The surface this minibinder covers combines strands, loops and short stretches of helix, with aromatic and aliphatic side chains set among acidic and basic ones. It belongs to a YhcH/YjgK/YiaL family protein from Bifidobacteriaceae. All structures and binding outcomes here are computed predictions, and none comes from an experiment.

The target sequence, possibly one domain of the protein: MLWANVSTVDEKDYAKLLEAVRILRGTDWSGKPDKHIDVNESFFAQLLEYNTQPIEDVDFEIHHHRLDIHFIVSGQETIQVSQARPAEKTYLAERDLAFVEPPATFSSVVMHQGDVLIIGMDEPHRTNGLVNGEVSAVRKVVLKMKQ

The starting binder, 73 residues long: NREREEKQRRKVALLEEHADQLANDKDSYGLTPAEKQDLIARLRTMAARLRQDGSLLEAAQAVIREARAVLYS

Backbone model:
């Protein structure tokens, strides 16, 4: 459930994990038309739909001020996460987003329906990857903690 | 070569797919209507250019990166 490095993980960043899981489990995400949902005082959600693609075509990105909690509603995708800290490209402050130079090392996680993955602040990651070389339609929630 | 041509075709398709996603979705994604239409037009123009000129792969990726930032972050 948590994938992290012992030297960079900050335990207080995950203090609300059980609350997040209860929200994801308890909400009907089927047929939701809204792409951005204010959930409560601690969380907001982004609903995404896409088809998977070769993951090497996706750029690595980071967030400086937000954890992302990925929850697969339907479909499957590969997500890659790194504990390296490569050089940043331009930072987009309004989206709390920077693309980064490809990290020297990374790990791959195959995500299926019902799986949850927490991506920490400053952890390089990329998503939308094929599983077994096959395109999948993905419906995903990204739950984000409010500051 | 064959891999370069395949990558070119995939990026053309992705540029067009992102443009269609933006055009068919009523969500503003935090953009003004003018900004949204500008991004759609740039995606479609780059797709047409990349189809004719495979040397534009990196330029195409930059526009894809902009669209991804809007659609998925």
């Amino acid at each position: 459930m948590l994938w992290a490095n012992v030297s960079t993980v900050d335990e207080k960043d995950y203090a609300k994990l059980l609350e997040a899981v209860r929200i994801l489990r308890g909400t009907d995400w089927s047929g939701k038309p809204d792409k951005h949902i204010d959930v409560n005082e601690s969380f907001f959600a982004q609903l995404l739909e896409y088809n998977t693609q070769p993951i090497e075509d996706v750029d690595f990105e980071i967030h400086h001020h937000r954890l992302d909690i990925h929850f697969i509603v339907s479909g499957q995708e590969t997500i890659q996460v790194s504990q390296a800290r490569p050089a940043e490209k331009t930072y987009l402050a309004e989206r709390d987003l920077a693309f980064v130079e490809p990290p020297a090392t990374f790990s791959s996680v195959v995500m299926h329906q019902g799986d949850v993955l927490i991506i920490g602040m400053d952890e390089p990651h990329r998503t939308n990857g094929l599983v077994n070389g096959e395109v999948s339609a993905v419906r995903k929630v990204v739950l984000k903690m409010k500051q | 070569n064959r891999e370069r041509e395949e990558k070119q075709r995939r990026k053309v398709a992705l540029l067009e797919e992102h443009a269609d996603q933006l055009a068919n979705d009523k969500d503003s994604y935090g953009l003004t209507p003018a900004e949204k239409q500008d991004l759609i037009a740039r995606l479609r123009t780059m797709a047409a250019r990349l189809r004719q000129d495979g040397s534009l792969l990196e330029a195409a990726q930059a526009v894809i990166r902009e669209a991804r930032a809007v659609l998925y972050s």

The binder's third helix runs along the site, presenting Q61, R65, R68 and Y72. R10 reaches the target from the first helix, and D27 and Y29 from a loop. Substitutions are always in the binder, and target residues are labelled as such. Each variant is compared with the parent, meaning the best design so far.

R68→W replaces an arginine that forms a salt bridge with target E61 and a hydrogen bond with target T127. Predicted affinity increases sharply. The tryptophan lies against target V58, F99 and N128 and hydrogen-bonds to target E61, while binder K11 picks up contacts with target D57. An indole probably suits this spot because it covers nonpolar surface and still offers an NH to the carboxylate. This variant becomes the parent.

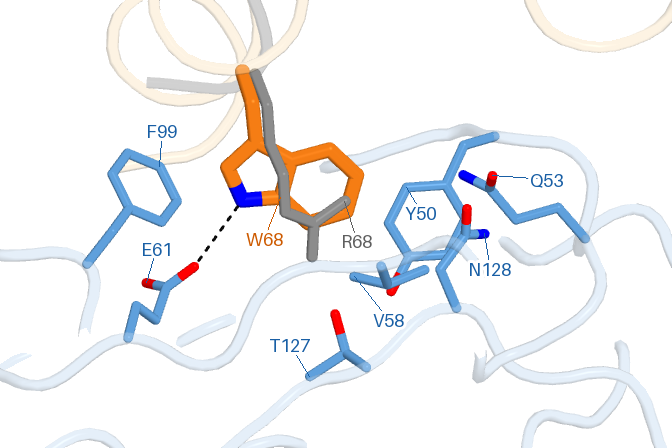
R68→W near target V58, E61, F99 and N128, with the old side chain in gray, the new one in orange and target residues in blue. In every panel, a dashed line is a polar contact in that particular model; the description keeps to bonds found in a majority of the models.

Y72→W enlarges an aromatic residue that rests on target L48 and Y50. The substitution is predicted to be harmful. Tryptophan touches the same residues, so the contacts don't explain the loss, though the bigger ring may fit less comfortably. Y72 stays.

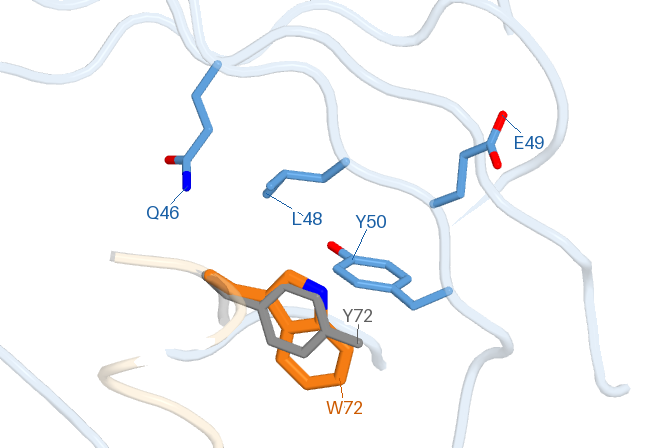
Y72→W beside target L48 and Y50.

R65→Y/A69→D alters neighboring turns of the third helix. R65 pairs with target D59 and lies against F99, close to the like charge of target K89, while A69 only grazes target L92, R95 and L97. Predicted affinity decreases steeply, and the binder has no reliable placement from which to read contacts. Losing the salt bridge could be responsible, as could putting a carboxylate beside leucines. The pair is dropped.

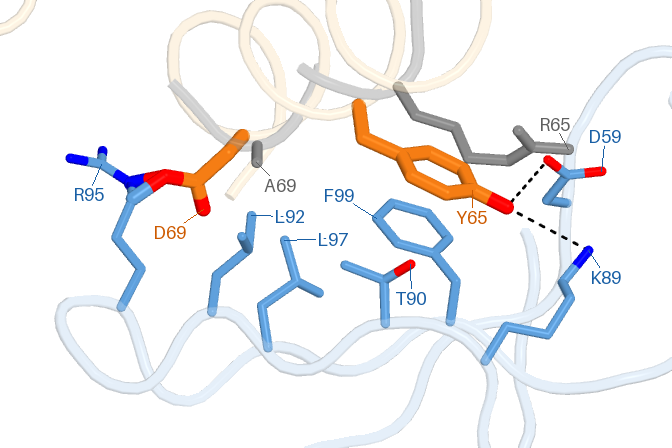
R65→Y/A69→D with target D59, K89, L92, R95, L97 and F99.

Y29→F removes the hydroxyl from a loop residue whose backbone hydrogen-bonds to target R95. This is predicted to be harmless, though no improvement. The bond survives, as expected for one made by the main chain, and the hydroxyl seems to add little. The parent keeps its tyrosine.

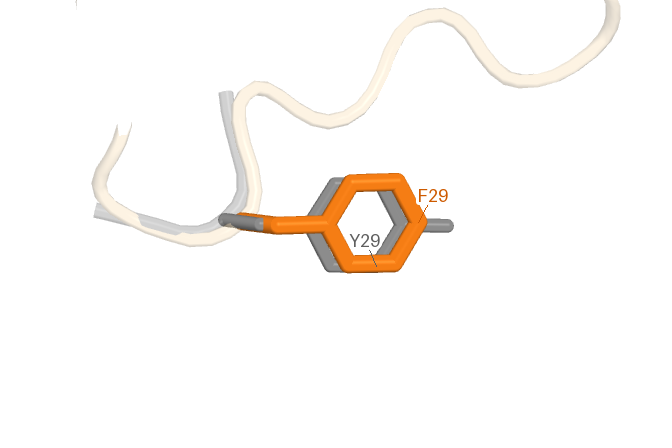
Y29→F, with no target residue close enough to be drawn.

K7→A/Y72→Q takes away a lysine paired with target D57 and the ring that sits on target L48 and Y50. The result is a large decrease in predicted affinity. A7 makes no lasting contact, and binder K11 also lets go of target D57. Q72 hydrogen-bonds to target E61 and, through its backbone, to target Q46 and K144. These polar contacts apparently cannot replace what is lost, but the cost can't be divided between the substitutions. Neither is kept.

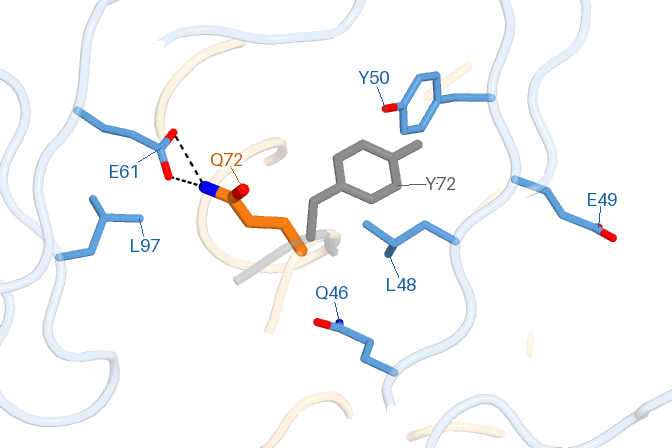
Y72→Q among target Q46, L48, Y50 and E61.

R65→F changes only the arginine that contacts target D59 and F99. It is predicted to be very harmful, and again the binder finds no convincing position. So replacing R65 is enough to do this without any change at 69. A ring might suit target F99, but it cannot pair with the aspartate, and its rigid bulk may fit poorly. R65 remains.

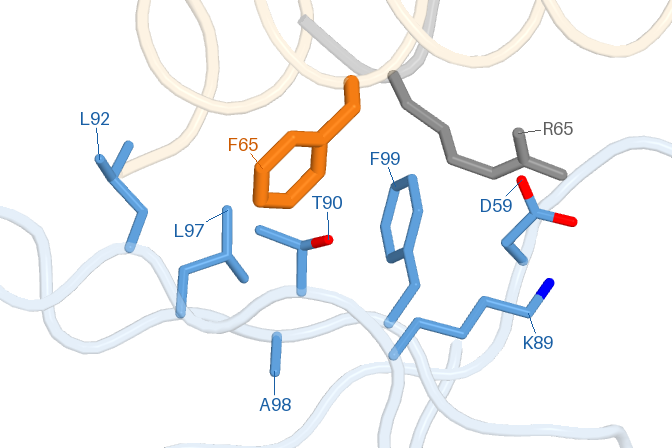
R65→F near target D59, K89 and F99.

W68→K/L71→N replaces the tryptophan set against target V58, E61, F99 and N128, along with a leucine that skims target Q46 and L48. Predicted affinity decreases greatly. N71 gains a backbone hydrogen bond to target Q46, but K68 hardly reaches target V58 and F99, and binder K11 loses hold of target D57. The missing indole is the likely cause, given the earlier advantage of tryptophan over arginine, although N71 may contribute. The parent stands.

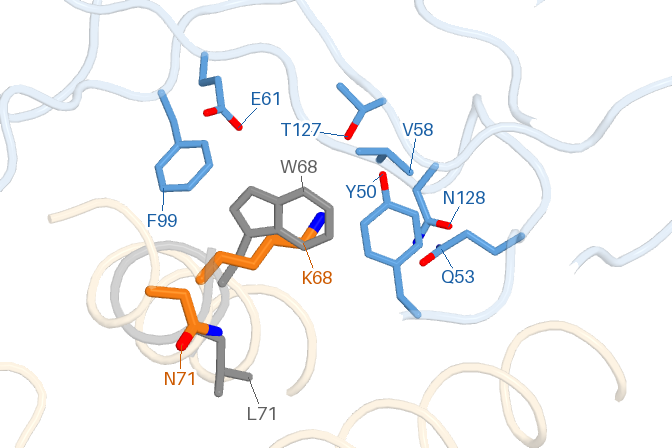
W68→K/L71→N, with target V58, E61, F99 and N128 drawn.

K11→Y/R65→E swaps a lysine that touches target D57 and bonds to its backbone, and reverses the charge of the arginine paired with target D59. Together they are predicted to be strongly harmful. Y11 still leans on target D57 but loses the hydrogen bond. E65 forms a salt bridge with target K89, yet now sits beside the negative charge of target D59. Satisfying the aspartate may matter more than satisfying the lysine, though Y11 clouds the comparison. Both are discarded.

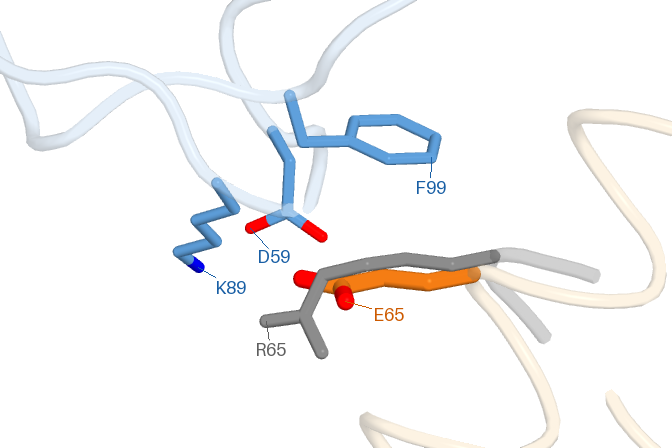
R65→E with target D59, K89 and F99.

K11→I changes that same lysine at target D57 by itself. Here predicted affinity decreases. Isoleucine makes no sustained contact with the target, and binder Q61 loses its hydrogen bond to target D59. A short, branched hydrocarbon probably lacks the reach and polarity for this acidic spot, and K11 is retained.

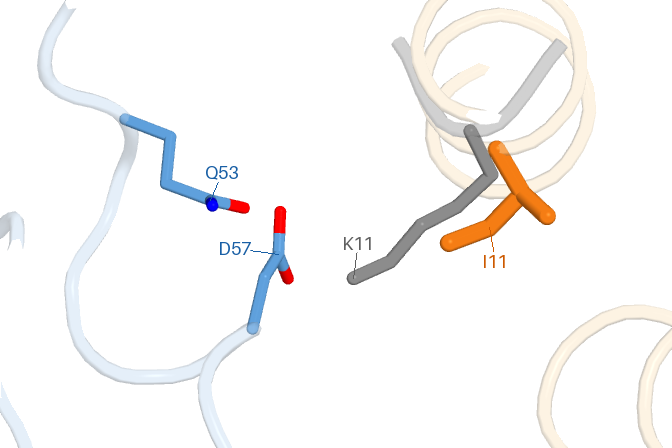
K11→I near target Q53 and D57.

L14→V/D25→S shortens a leucine that brushes target Q53 and neutralizes a loop aspartate with no regular target partner. The combination is predicted to be helpful. Neither position gains a contact. Nearby, binder D27 bonds to the backbone of target K35, despite approaching the like charge of target D34, and binder Y29 settles against that lysine. The benefit may come indirectly, from how the loop sits, and can't be assigned to either substitution. Both enter the parent.

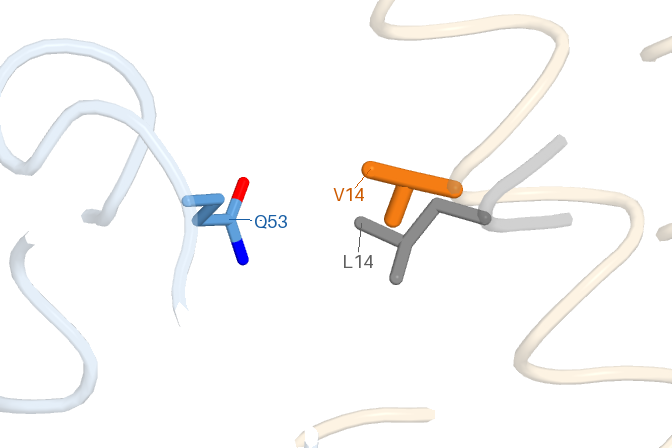
L14→V beside target Q53.

V70→I/S73→Q enlarges residues at the binder's C-terminal end. In this parent, both bond to target K35 through their backbones, and S73 also hydrogen-bonds to target Q46 and E61 and touches L97. Predicted affinity decreases with this pair. I70 keeps its bond. Q73 keeps target E61 and L97 and adds bonds to target H63, R66 and K144, but gives up K35 and Q46. The new bonds may not repay that rearrangement, or the isoleucine may be too bulky. The parent is unchanged.

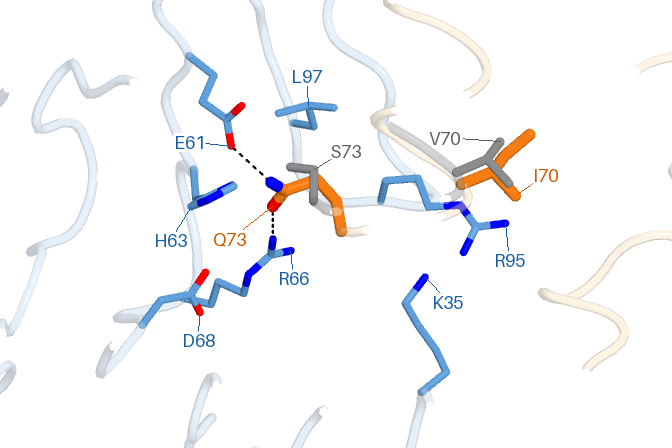
V70→I/S73→Q with target K35, E61, H63, R66 and L97.

K7→N/A69→G changes a lysine that by now barely reaches target D57 and an alanine whose backbone bonds to target K35. For this variant, predicted affinity increases. Both positions keep their contacts, while binder R65 now lies against target K89 and W68 against target V58. Hydrogen bonds from binder K11 to target D57 and binder E17 to target N51 disappear. Glycine usually costs helix stability, but removing the methyl here may let the helix sit closer. N7 could equally contribute, and both are carried forward.

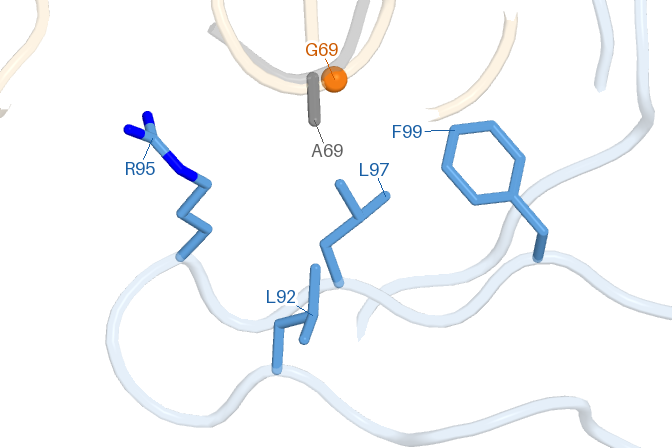
A69→G facing target L92, R95, L97 and F99.

G30→M adds a side chain to a loop position in faint contact with target R95. Predicted affinity is essentially unchanged. Methionine rests on target E94 and R95, while binder R65 slips away from target K89. Covering these charged, probably exposed side chains seems to earn little, so the glycine stays.

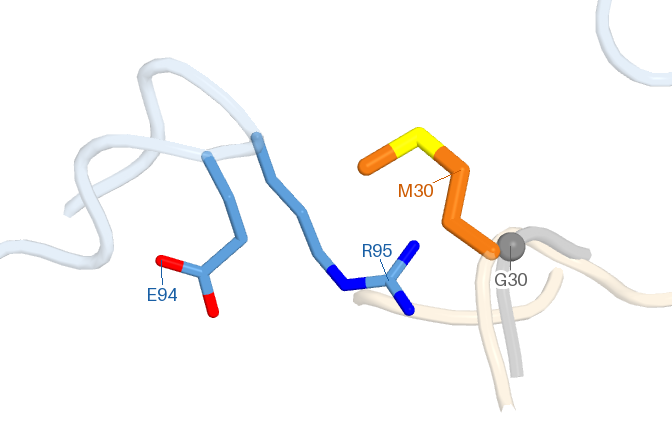
G30→M beside target E94 and R95.

R10→Q/V70→I replaces an arginine that lies on target P54 and pairs with D57, plus a valine touching target K35 and R95. A large loss of affinity is predicted. Q10 stays on the proline but has no salt bridge, I70 keeps the valine's contacts, and binder R65 and W68 lose touch with target K89 and V58, respectively. The lost charge pair is a plausible cause, but isoleucine at 70 has now appeared in both this and an earlier unfavorable variant. Neither substitution is adopted.

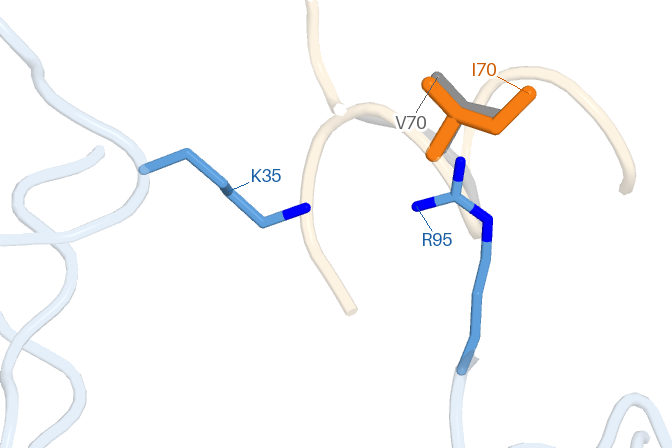
V70→I near target K35 and R95.

W68→F/V70→S shrinks the tryptophan, which now also reaches target Y50, and makes the valine against target R95 polar. This variant is predicted to be markedly harmful. S70 hydrogen-bonds to target R95, but F68 keeps only target V58 and N128, losing Y50, F99 and the bond to E61. Binder G69 and Y72 shed contacts too. A smaller ring with no NH probably can't do the indole's job, though the serine may share the blame. The parent holds.

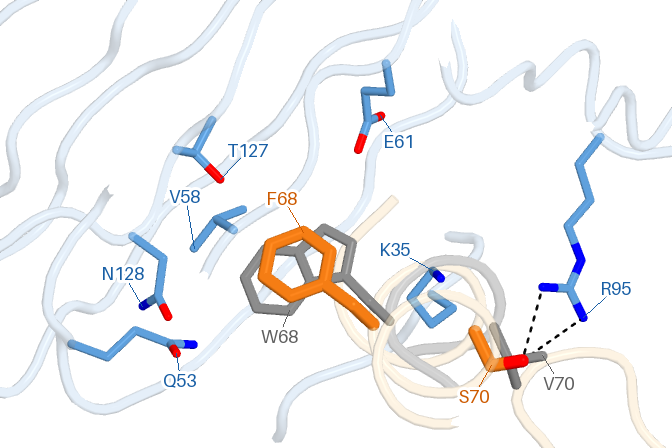
W68→F/V70→S with target K35, V58, E61, R95 and N128.

G69→W/Y72→F puts a large ring at the glycine whose backbone bonds to target K35, and strips the hydroxyl from the tyrosine on target L48 and Y50. Predicted affinity decreases substantially. F72 keeps the tyrosine's contacts, and W69 nestles against target L92, L97 and F99. However, the bonds from binder positions 69 and 27 to target K35 are lost, as is that from binder Q61 to target D59. The added bulk may wedge the helix out of place, though the missing hydroxyl isn't cleared. The pair is set aside.

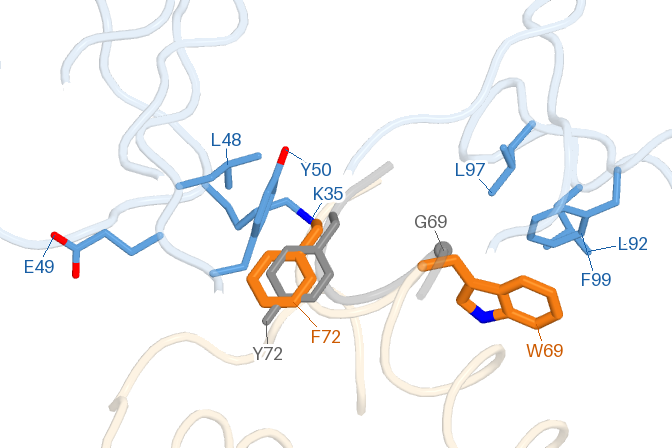
G69→W/Y72→F with target L48, Y50, L92, L97 and F99.

D27→G/S73→Q removes the aspartate that bonds to the backbone of target K35 near D34, and lengthens the serine contacting target K35, Q46, E61 and L97. The pair is predicted to be highly harmful. G27 has no stable contact, and Q73 gains target H63 and K144 but loses K35. Binder Q61, R65 and W68 each lose some contact as well. Releasing target K35 from both sides may outweigh any relief of repulsion with target D34. D27 and S73 remain.

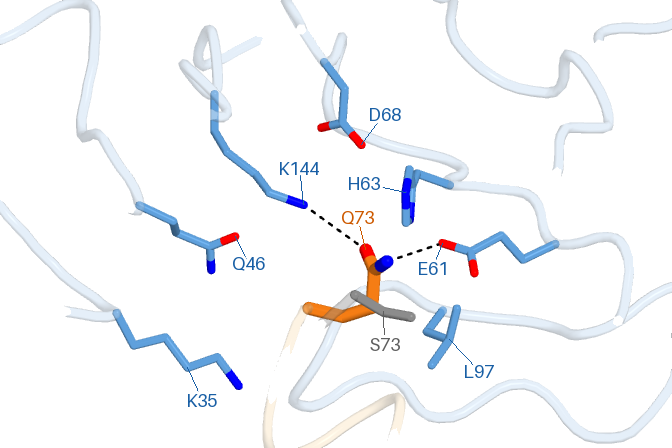
S73→Q among target K35, Q46, E61, H63, L97 and K144.

V14→L/Y29→A restores the original leucine at the fringe of target Q53 and truncates the tyrosine that lies on target K35 and bonds to R95. Predicted affinity decreases by a wide margin. L14 remains peripheral, A29 scarcely meets either partner, and binder V70 and Y72 lose target R95 and L48, respectively. Since phenylalanine was tolerated at 29, the ring is probably what matters, although reversing V14 may also cost something. The parent is kept.

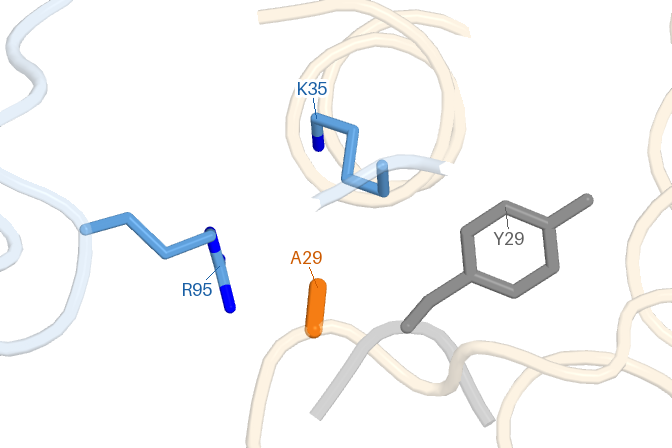
Y29→A near target K35 and R95.

The best design overall is that parent, carrying K7→N/L14→V/D25→S/R68→W/A69→G. Its predicted affinity is far above that of the start, and its interface is modelled with confidence.

Its sequence: NREREENQRRKVAVLEEHADQLANSKDSYGLTPAEKQDLIARLRTMAARLRQDGSLLEAAQAVIREAWGVLYS

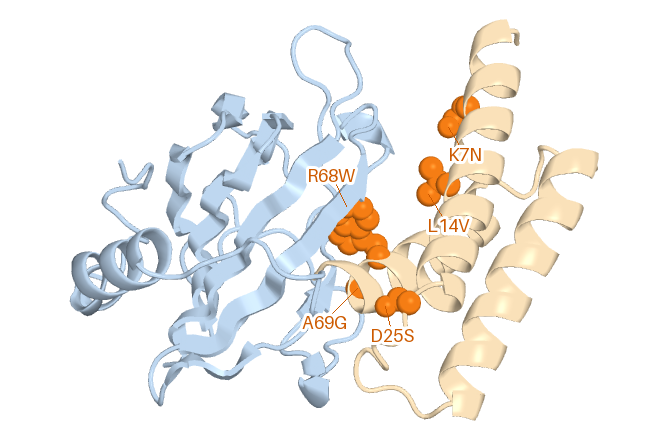
The final complex, with the target in pale blue, the binder in pale orange and side chains that differ from the start as orange spheres.

The predictions favor an interface carried by the binder's third helix. The clearest preferences are tryptophan at 68, covering target Y50, V58 and F99 while bonding to E61, and arginine at 65, pairing with target D59. Tyrosine at 72 suits target L48 and Y50 better than tryptophan does, and binder Q61 adds hydrogen bonds to target D57 and D59. Paired substitutions suggest, less firmly, glycine at 69, valine at 70 and serine at 73, all with backbones bonded to target K35.

Outside that helix, the predictions favor basic residues at binder positions 10 and 11, near target D57, and probably aspartate at 27 and an aromatic ring at 29, next to target K35. They argue against aromatic or acidic residues at 65, smaller side chains at 68 and extra bulk at the end of the helix. New contacts alone are a poor guide on this surface, since several variants make them and still lose predicted affinity.